User: The target is the flagellar assembly factor FliW from Micromonosporaceae.

Target sequence: MPSVKTRSEKAVENAEMAAADLEIPVLEFVSPMPGFPGHRQFVLVRVHEEGVLYALTSVSDPDLRFLVVPPGPFFLNYEPEIDDESLSALGASESDAGNLAILLVVTAGDTAGSSTANLMAPIIVNESNRTACQLVLGGDWPIRAVLMPAA

Starting minibinder, our first template: MLTFRIPLWEGEEVHVTVFVRDGRVYVQVPGFRVEVPMSVEAFRSIKSEEEREEFRRYLRENLRKFFRRFRRLFAEALEEALSDPESREWARR

Reply: Every structure and binding outcome here is predicted, not measured.

User: Binder Val14 touches target Leu76, Gly31 hydrogen-bonds to target Ile102's backbone, and Arg92 salt-bridges target Asp110. Will Val14→Leu/Gly31→Ile/Arg92→Phe let the binder engage FliW more strongly?

Reply: No, far less strongly, as predicted. All three replacements make packing contacts, but that hydrogen bond and salt bridge disappear, as does binder Ala91's backbone bond to target Ala108. Packing probably cannot repay those polar losses.

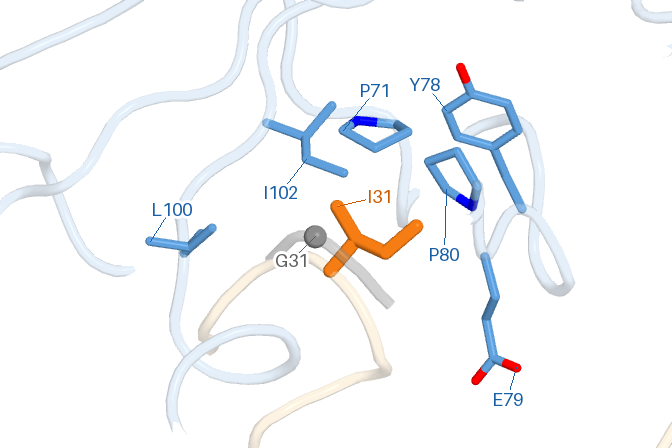
Gly31→Ile near target Pro71 and Ile102, with the old residue gray, the new orange and the target blue. In every panel, a dashed line is a polar contact in that particular model; the discussion ignores those that don't recur across predictions.

User: Binder Arg33 salt-bridges target Glu127, Arg71 contacts target Pro73 and Phe74, and Leu78 meets target Ala112. Would swapping the template for Arg33→Tyr/Arg71→Tyr/Leu78→Met improve our hit?

Reply: No, a predicted setback. Met78 reaches more of FliW, including its Leu53, Leu67 and Val106, but the salt bridge and two hydrogen bonds elsewhere go, possibly outweighing that gain.

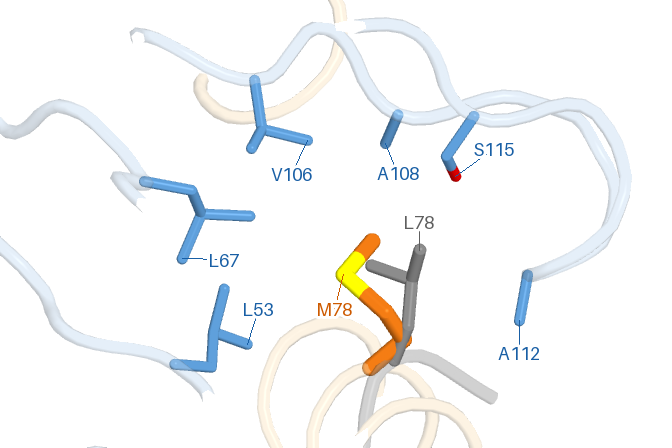
Leu78→Met among target Leu53, Leu67, Val106 and Ala112.

User: Binder Phe66 covers target Met17 through Ala19, while binder Phe74 nestles against FliW's Leu53, Val69, Phe74, Leu147 and Met148. Is Phe66→Pro/Phe74→Arg likely to reinforce the interaction?

Reply: No, likely badly undermined: the prediction finds no reliable binding arrangement. Proline may disrupt the binder's second helix, and arginine brings charge to a greasy patch.

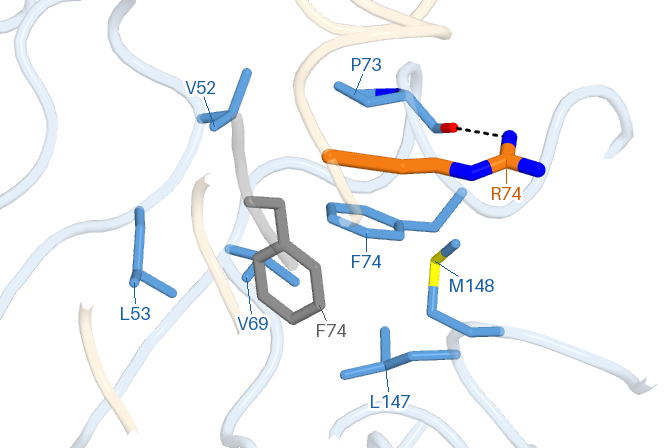
Phe74→Arg amid target Leu53, Val69, Phe74 and Met148.

User: Binder Val14 touches target Leu76, Phe70 sits against target Val52 and Pro73, and Glu86 salt-bridges target Arg65. True or false: Val14→Lys/Phe70→Trp/Glu86→Gln would outperform the template.

Reply: False, the two are predicted to tie. Lys14 keeps its contact and Trp70 adds target Ala19, while Gln86 loses the salt bridge. These effects may cancel.

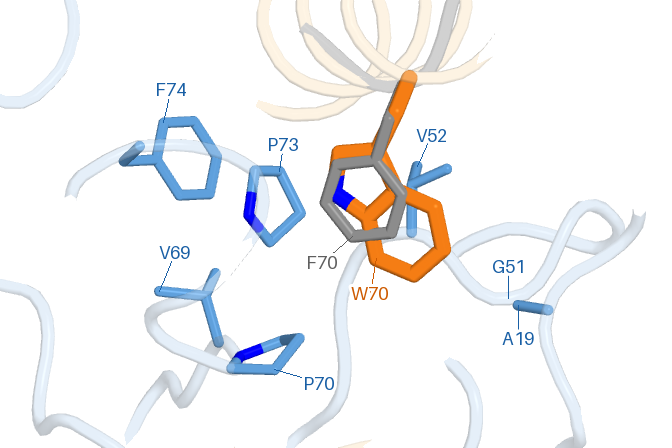
Phe70→Trp beside target Ala19, Val52 and Pro73.

User: Binder Arg33 pairs with target Glu127, and Trp90 rests on FliW's Ala55, Arg65, Phe66 and Leu67. True or false: Arg33→Tyr/Trp90→Phe strengthens binding.

Reply: False; computed binding is essentially unchanged. Tyr33 retains the backbone bond to target Ala20, and Phe90 still reaches target Arg65 and Leu67. The lost salt bridge therefore looks dispensable.

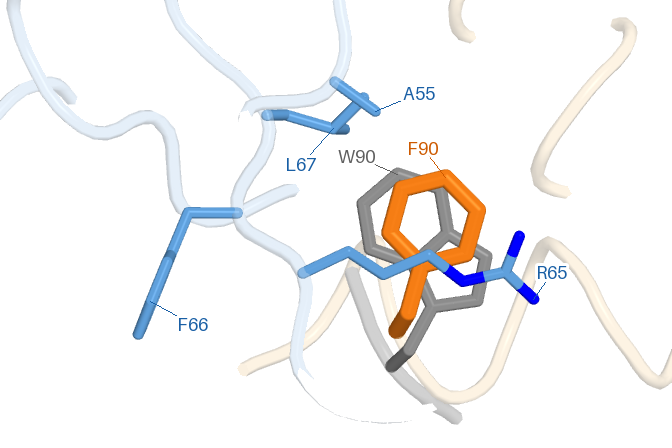
Trp90→Phe against target Ala55, Arg65, Phe66 and Leu67.

User: Binder Glu35 and Ala91 form backbone bonds with target Ala18 and Ala108 respectively, and Trp90 covers the patch around target Arg65. Verdict on Glu35→Arg/Trp90→Phe/Ala91→Leu?

Reply: Neutral, by prediction. Phe90 covers less surface, while Leu91 picks up target Leu67. Both backbone bonds survive, which may explain the tolerance for different side chains.

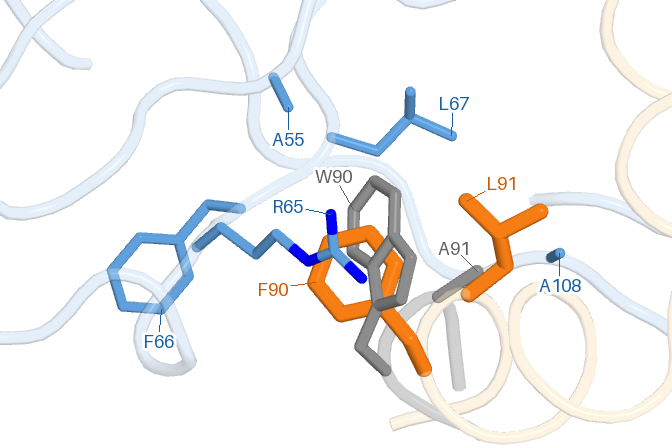
Trp90→Phe/Ala91→Leu near target Arg65, Leu67 and Ala108.

User: Binder Val36 touches target Met17, Phe70 meets FliW's Val52, Pro70, Pro73 and Phe74, and Ala75 touches target Met148. Will Val36→Leu/Phe70→Leu/Ala75→Arg engage FliW more strongly?

Reply: Yes, more strongly in the model, so this becomes the template. Leu36 and Arg75 keep the same partners. Leu70 retains target Val52 and Pro73, while binder Phe32 gains target Val52 and Gly72. The smaller leucine may let that ring settle in, though no mutation is tested alone.

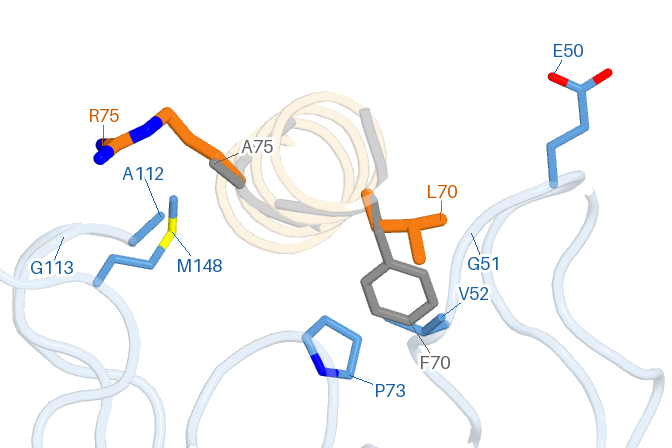
Phe70→Leu/Ala75→Arg near target Val52, Pro73 and Met148.

User: Binder Glu12 grazes target Leu76, Phe66 covers target Met17 through Ala19, and Arg71 hydrogen-bonds to target Pro73's backbone. Would switching to Glu12→Gln/Phe66→Met/Arg71→Phe improve our hit?

Reply: No, a modelled setback. Gln12 leans on target Leu76 and Phe71 reaches target Met148 and Pro149, but the arginine's hydrogen bond vanishes and Met66 misses target Ala19. Either loss could matter.

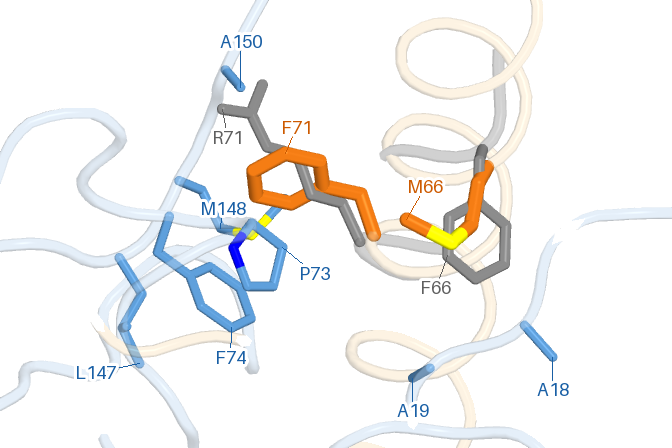
Phe66→Met/Arg71→Phe beside target Ala19, Pro73 and Met148.

User: Binder Ile46 has no lasting target contact, and Leu63 touches target Met17. Is Ile46→Ala/Leu63→Pro likely to reinforce the interaction?

Reply: No, it is expected to be severely undermined, with no convincing complex emerging. Proline plausibly distorts the second helix, although trimming Ile46 could also harm the binder's fold.

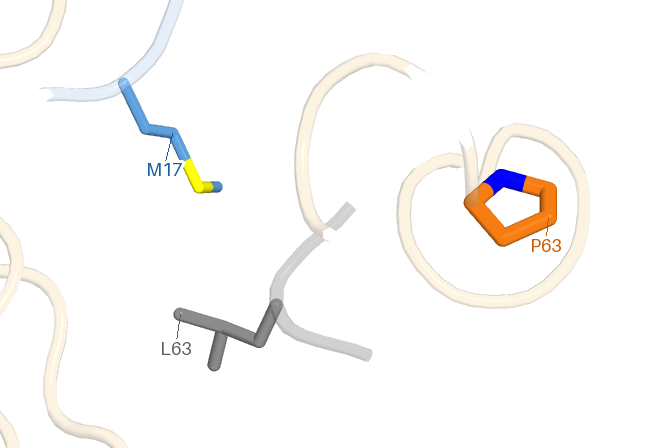
Leu63→Pro near target Met17, overlaid on the template's pose.

User: Binder Asn62 touches target Met17, while Arg92 bonds to FliW's Gly109 backbone and Asp110 side chain. True or false: Asn62→Thr/Arg92→Lys would outperform the template.

Reply: False, it is predicted to underperform badly. Lys92 keeps the salt bridge but loses the backbone bond, Thr62 disengages, and binder Glu35 loses its bond to target Ala18. Preserving charge apparently isn't enough, but either mutation could be responsible.

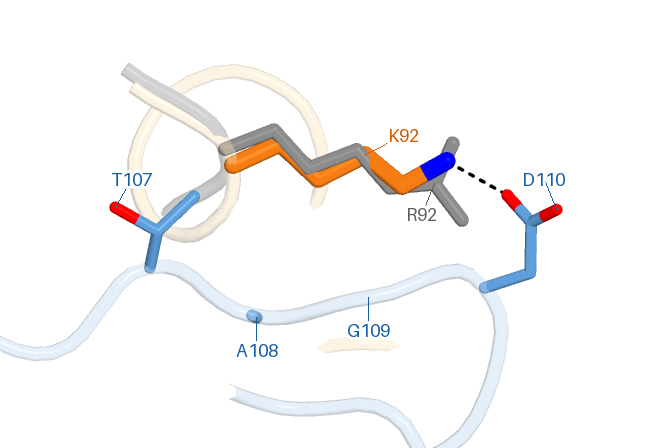
Arg92→Lys beside target Ala108, Gly109 and Asp110.

User: Binder Val34 touches target Met17, and Ala81 makes no consistent contact. True or false: Val34→Ile/Ala81→Leu strengthens binding.

Reply: True, predicted binding improves, and both mutations join the template. Ile34 stays on target Met17, Leu81 reaches target Val47 and Leu67, and binder Gly31 regains its bond to target Ile102. Filling unused hydrophobic space may help, though this step doesn't separate the pair.

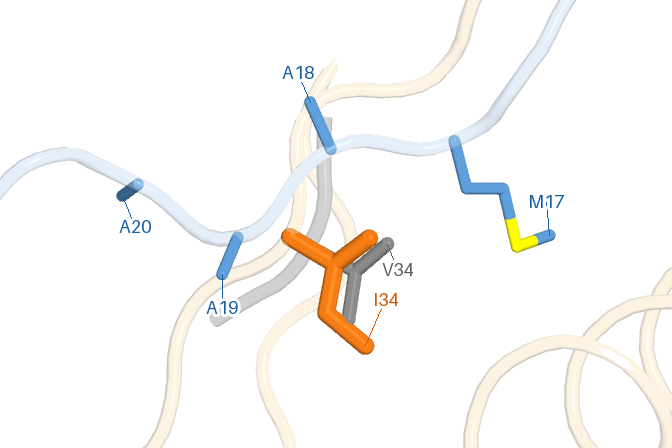
Val34→Ile alongside target Met17 through Ala20.

User: Binder Phe55 has no stable hold on FliW, and Leu59 only brushes target Met17. Verdict on Phe55→Ile/Leu59→Lys?

Reply: Strongly detrimental in the prediction, which cannot place the binder confidently. Direct contacts explain little; these residues may support the binder's own core.

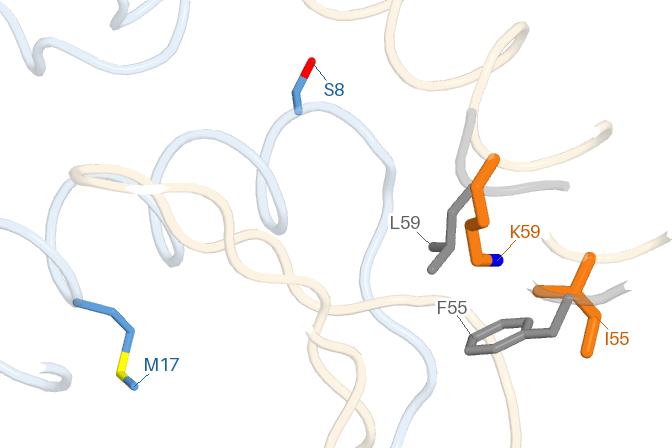
Phe55→Ile/Leu59→Lys with target Ser8 and Met17.

User: Binder Gln28 skims target Gly98 through Leu100, and Pro37 lies against FliW's Val12, Ala15, Glu16 and Met17. Will Gln28→Arg/Pro37→Asn engage FliW more strongly?

Reply: No, about as strongly, as modelled. Arg28 hydrogen-bonds to target Gly98 and Asn99, and Asn37 to target Glu16, but losing much of proline's packing may offset those gains.

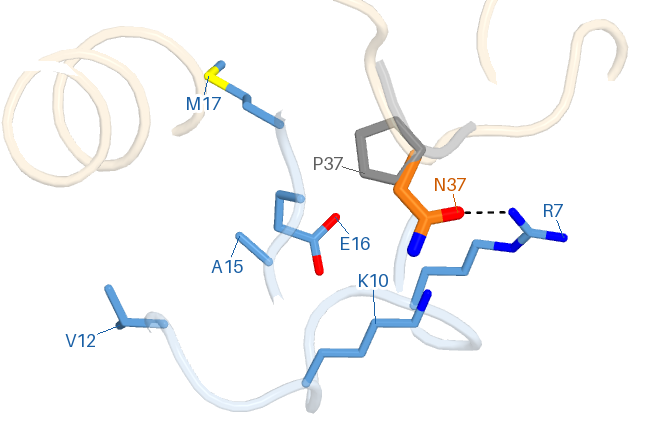
Pro37→Asn near target Val12, Ala15, Glu16 and Met17.

User: Binder Leu8 touches target Leu76, and Phe66 spans target Met17 through Ala19. Would adopting Leu8→Val/Phe66→Tyr improve our hit?

Reply: No, it's a predicted lateral change. Val8 keeps its partner, and Tyr66 covers target Met17 and Ala18 while hydrogen-bonding to target Ala19's backbone. Both seem to preserve the existing fit.

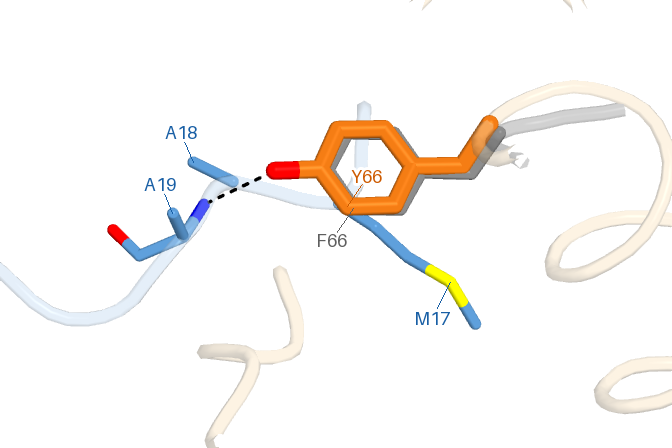
Phe66→Tyr against target Met17, Ala18 and Ala19.

User: Binder Leu8 meets target Leu76, while Arg71 bonds to target Pro73 and touches target Phe74 and Met148. Is Leu8→Pro/Arg71→Ser likely to reinforce the interaction?

Reply: No, the prediction has it greatly undermined. Pro8 loses contact, Ser71 hardly reaches FliW, and binder Phe32 sheds much of its packing. Proline may disturb the first strand, and serine is probably too short for arginine's bond.

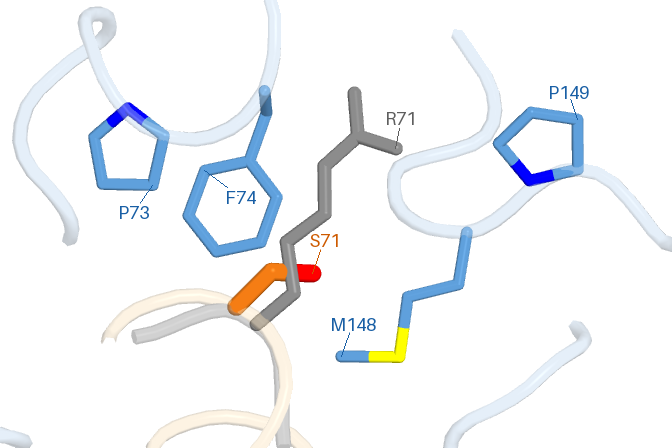
Arg71→Ser near target Pro73, Phe74 and Met148.

User: Binder Glu35 pairs with target Ala18's backbone, and binder Phe74 occupies the hydrophobic patch around target Val69. True or false: Glu35→Asp/Phe74→Val would outperform the template.

Reply: True, it is predicted to outperform it and becomes the template. Asp35 keeps the backbone bond. Val74 trades target Leu53 and Leu147 for target Val52, while binder Leu78 takes over target Leu53. A smaller nonpolar residue may seat the helix better, though Asp35 could contribute.

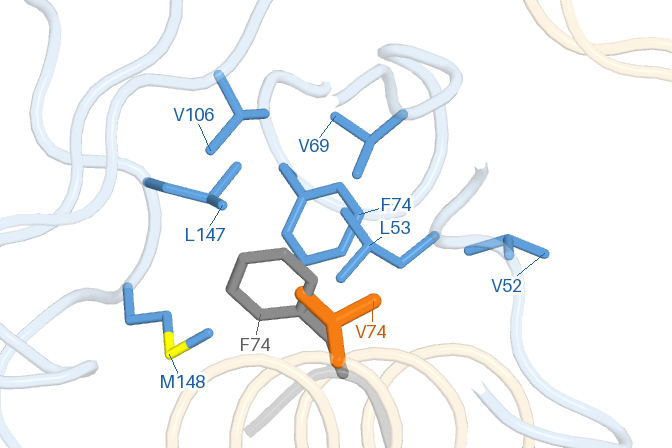
Phe74→Val among target Val52, Leu53, Val69 and Met148.

User: Which design ranks highest, and what does FliW want from a binder?

Reply: The best carries Val34→Ile/Glu35→Asp/Val36→Leu/Phe70→Leu/Phe74→Val/Ala75→Arg/Ala81→Leu. Its interface is confidently modelled, and its predicted binding is far better than the start's.

Final sequence: MLTFRIPLWEGEEVHVTVFVRDGRVYVQVPGFRIDLPMSVEAFRSIKSEEEREEFRRYLRENLRKFFRRLRRLVREALEELLSDPESREWARR

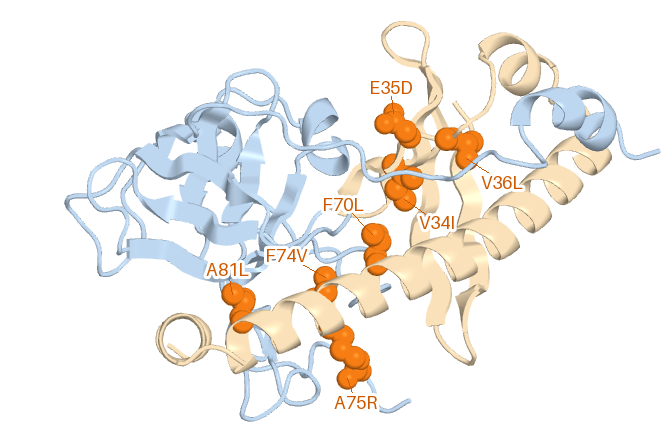
The final complex, with FliW pale blue, the binder pale orange and side chains differing from the start as orange spheres.

The predictions favor nonpolar binder residues at 34, 36 and 63 and an aromatic ring at 66, all surrounding target Met17, with binder positions 33 and 35 pairing backbone to backbone with target Ala20 and Ala18. Against FliW's hydrophobic face, they favor binder Phe32 and aliphatic side chains at 70, 74, 78 and 81, where bigger is not always better.

They also favor keeping binder Arg71 and Arg92: every variant replacing either ranks lower, though always alongside other mutations. With the same caveat, they argue against bulk at binder position 31, positive charge at 59 or 74, and proline in the binder's first strand or second helix.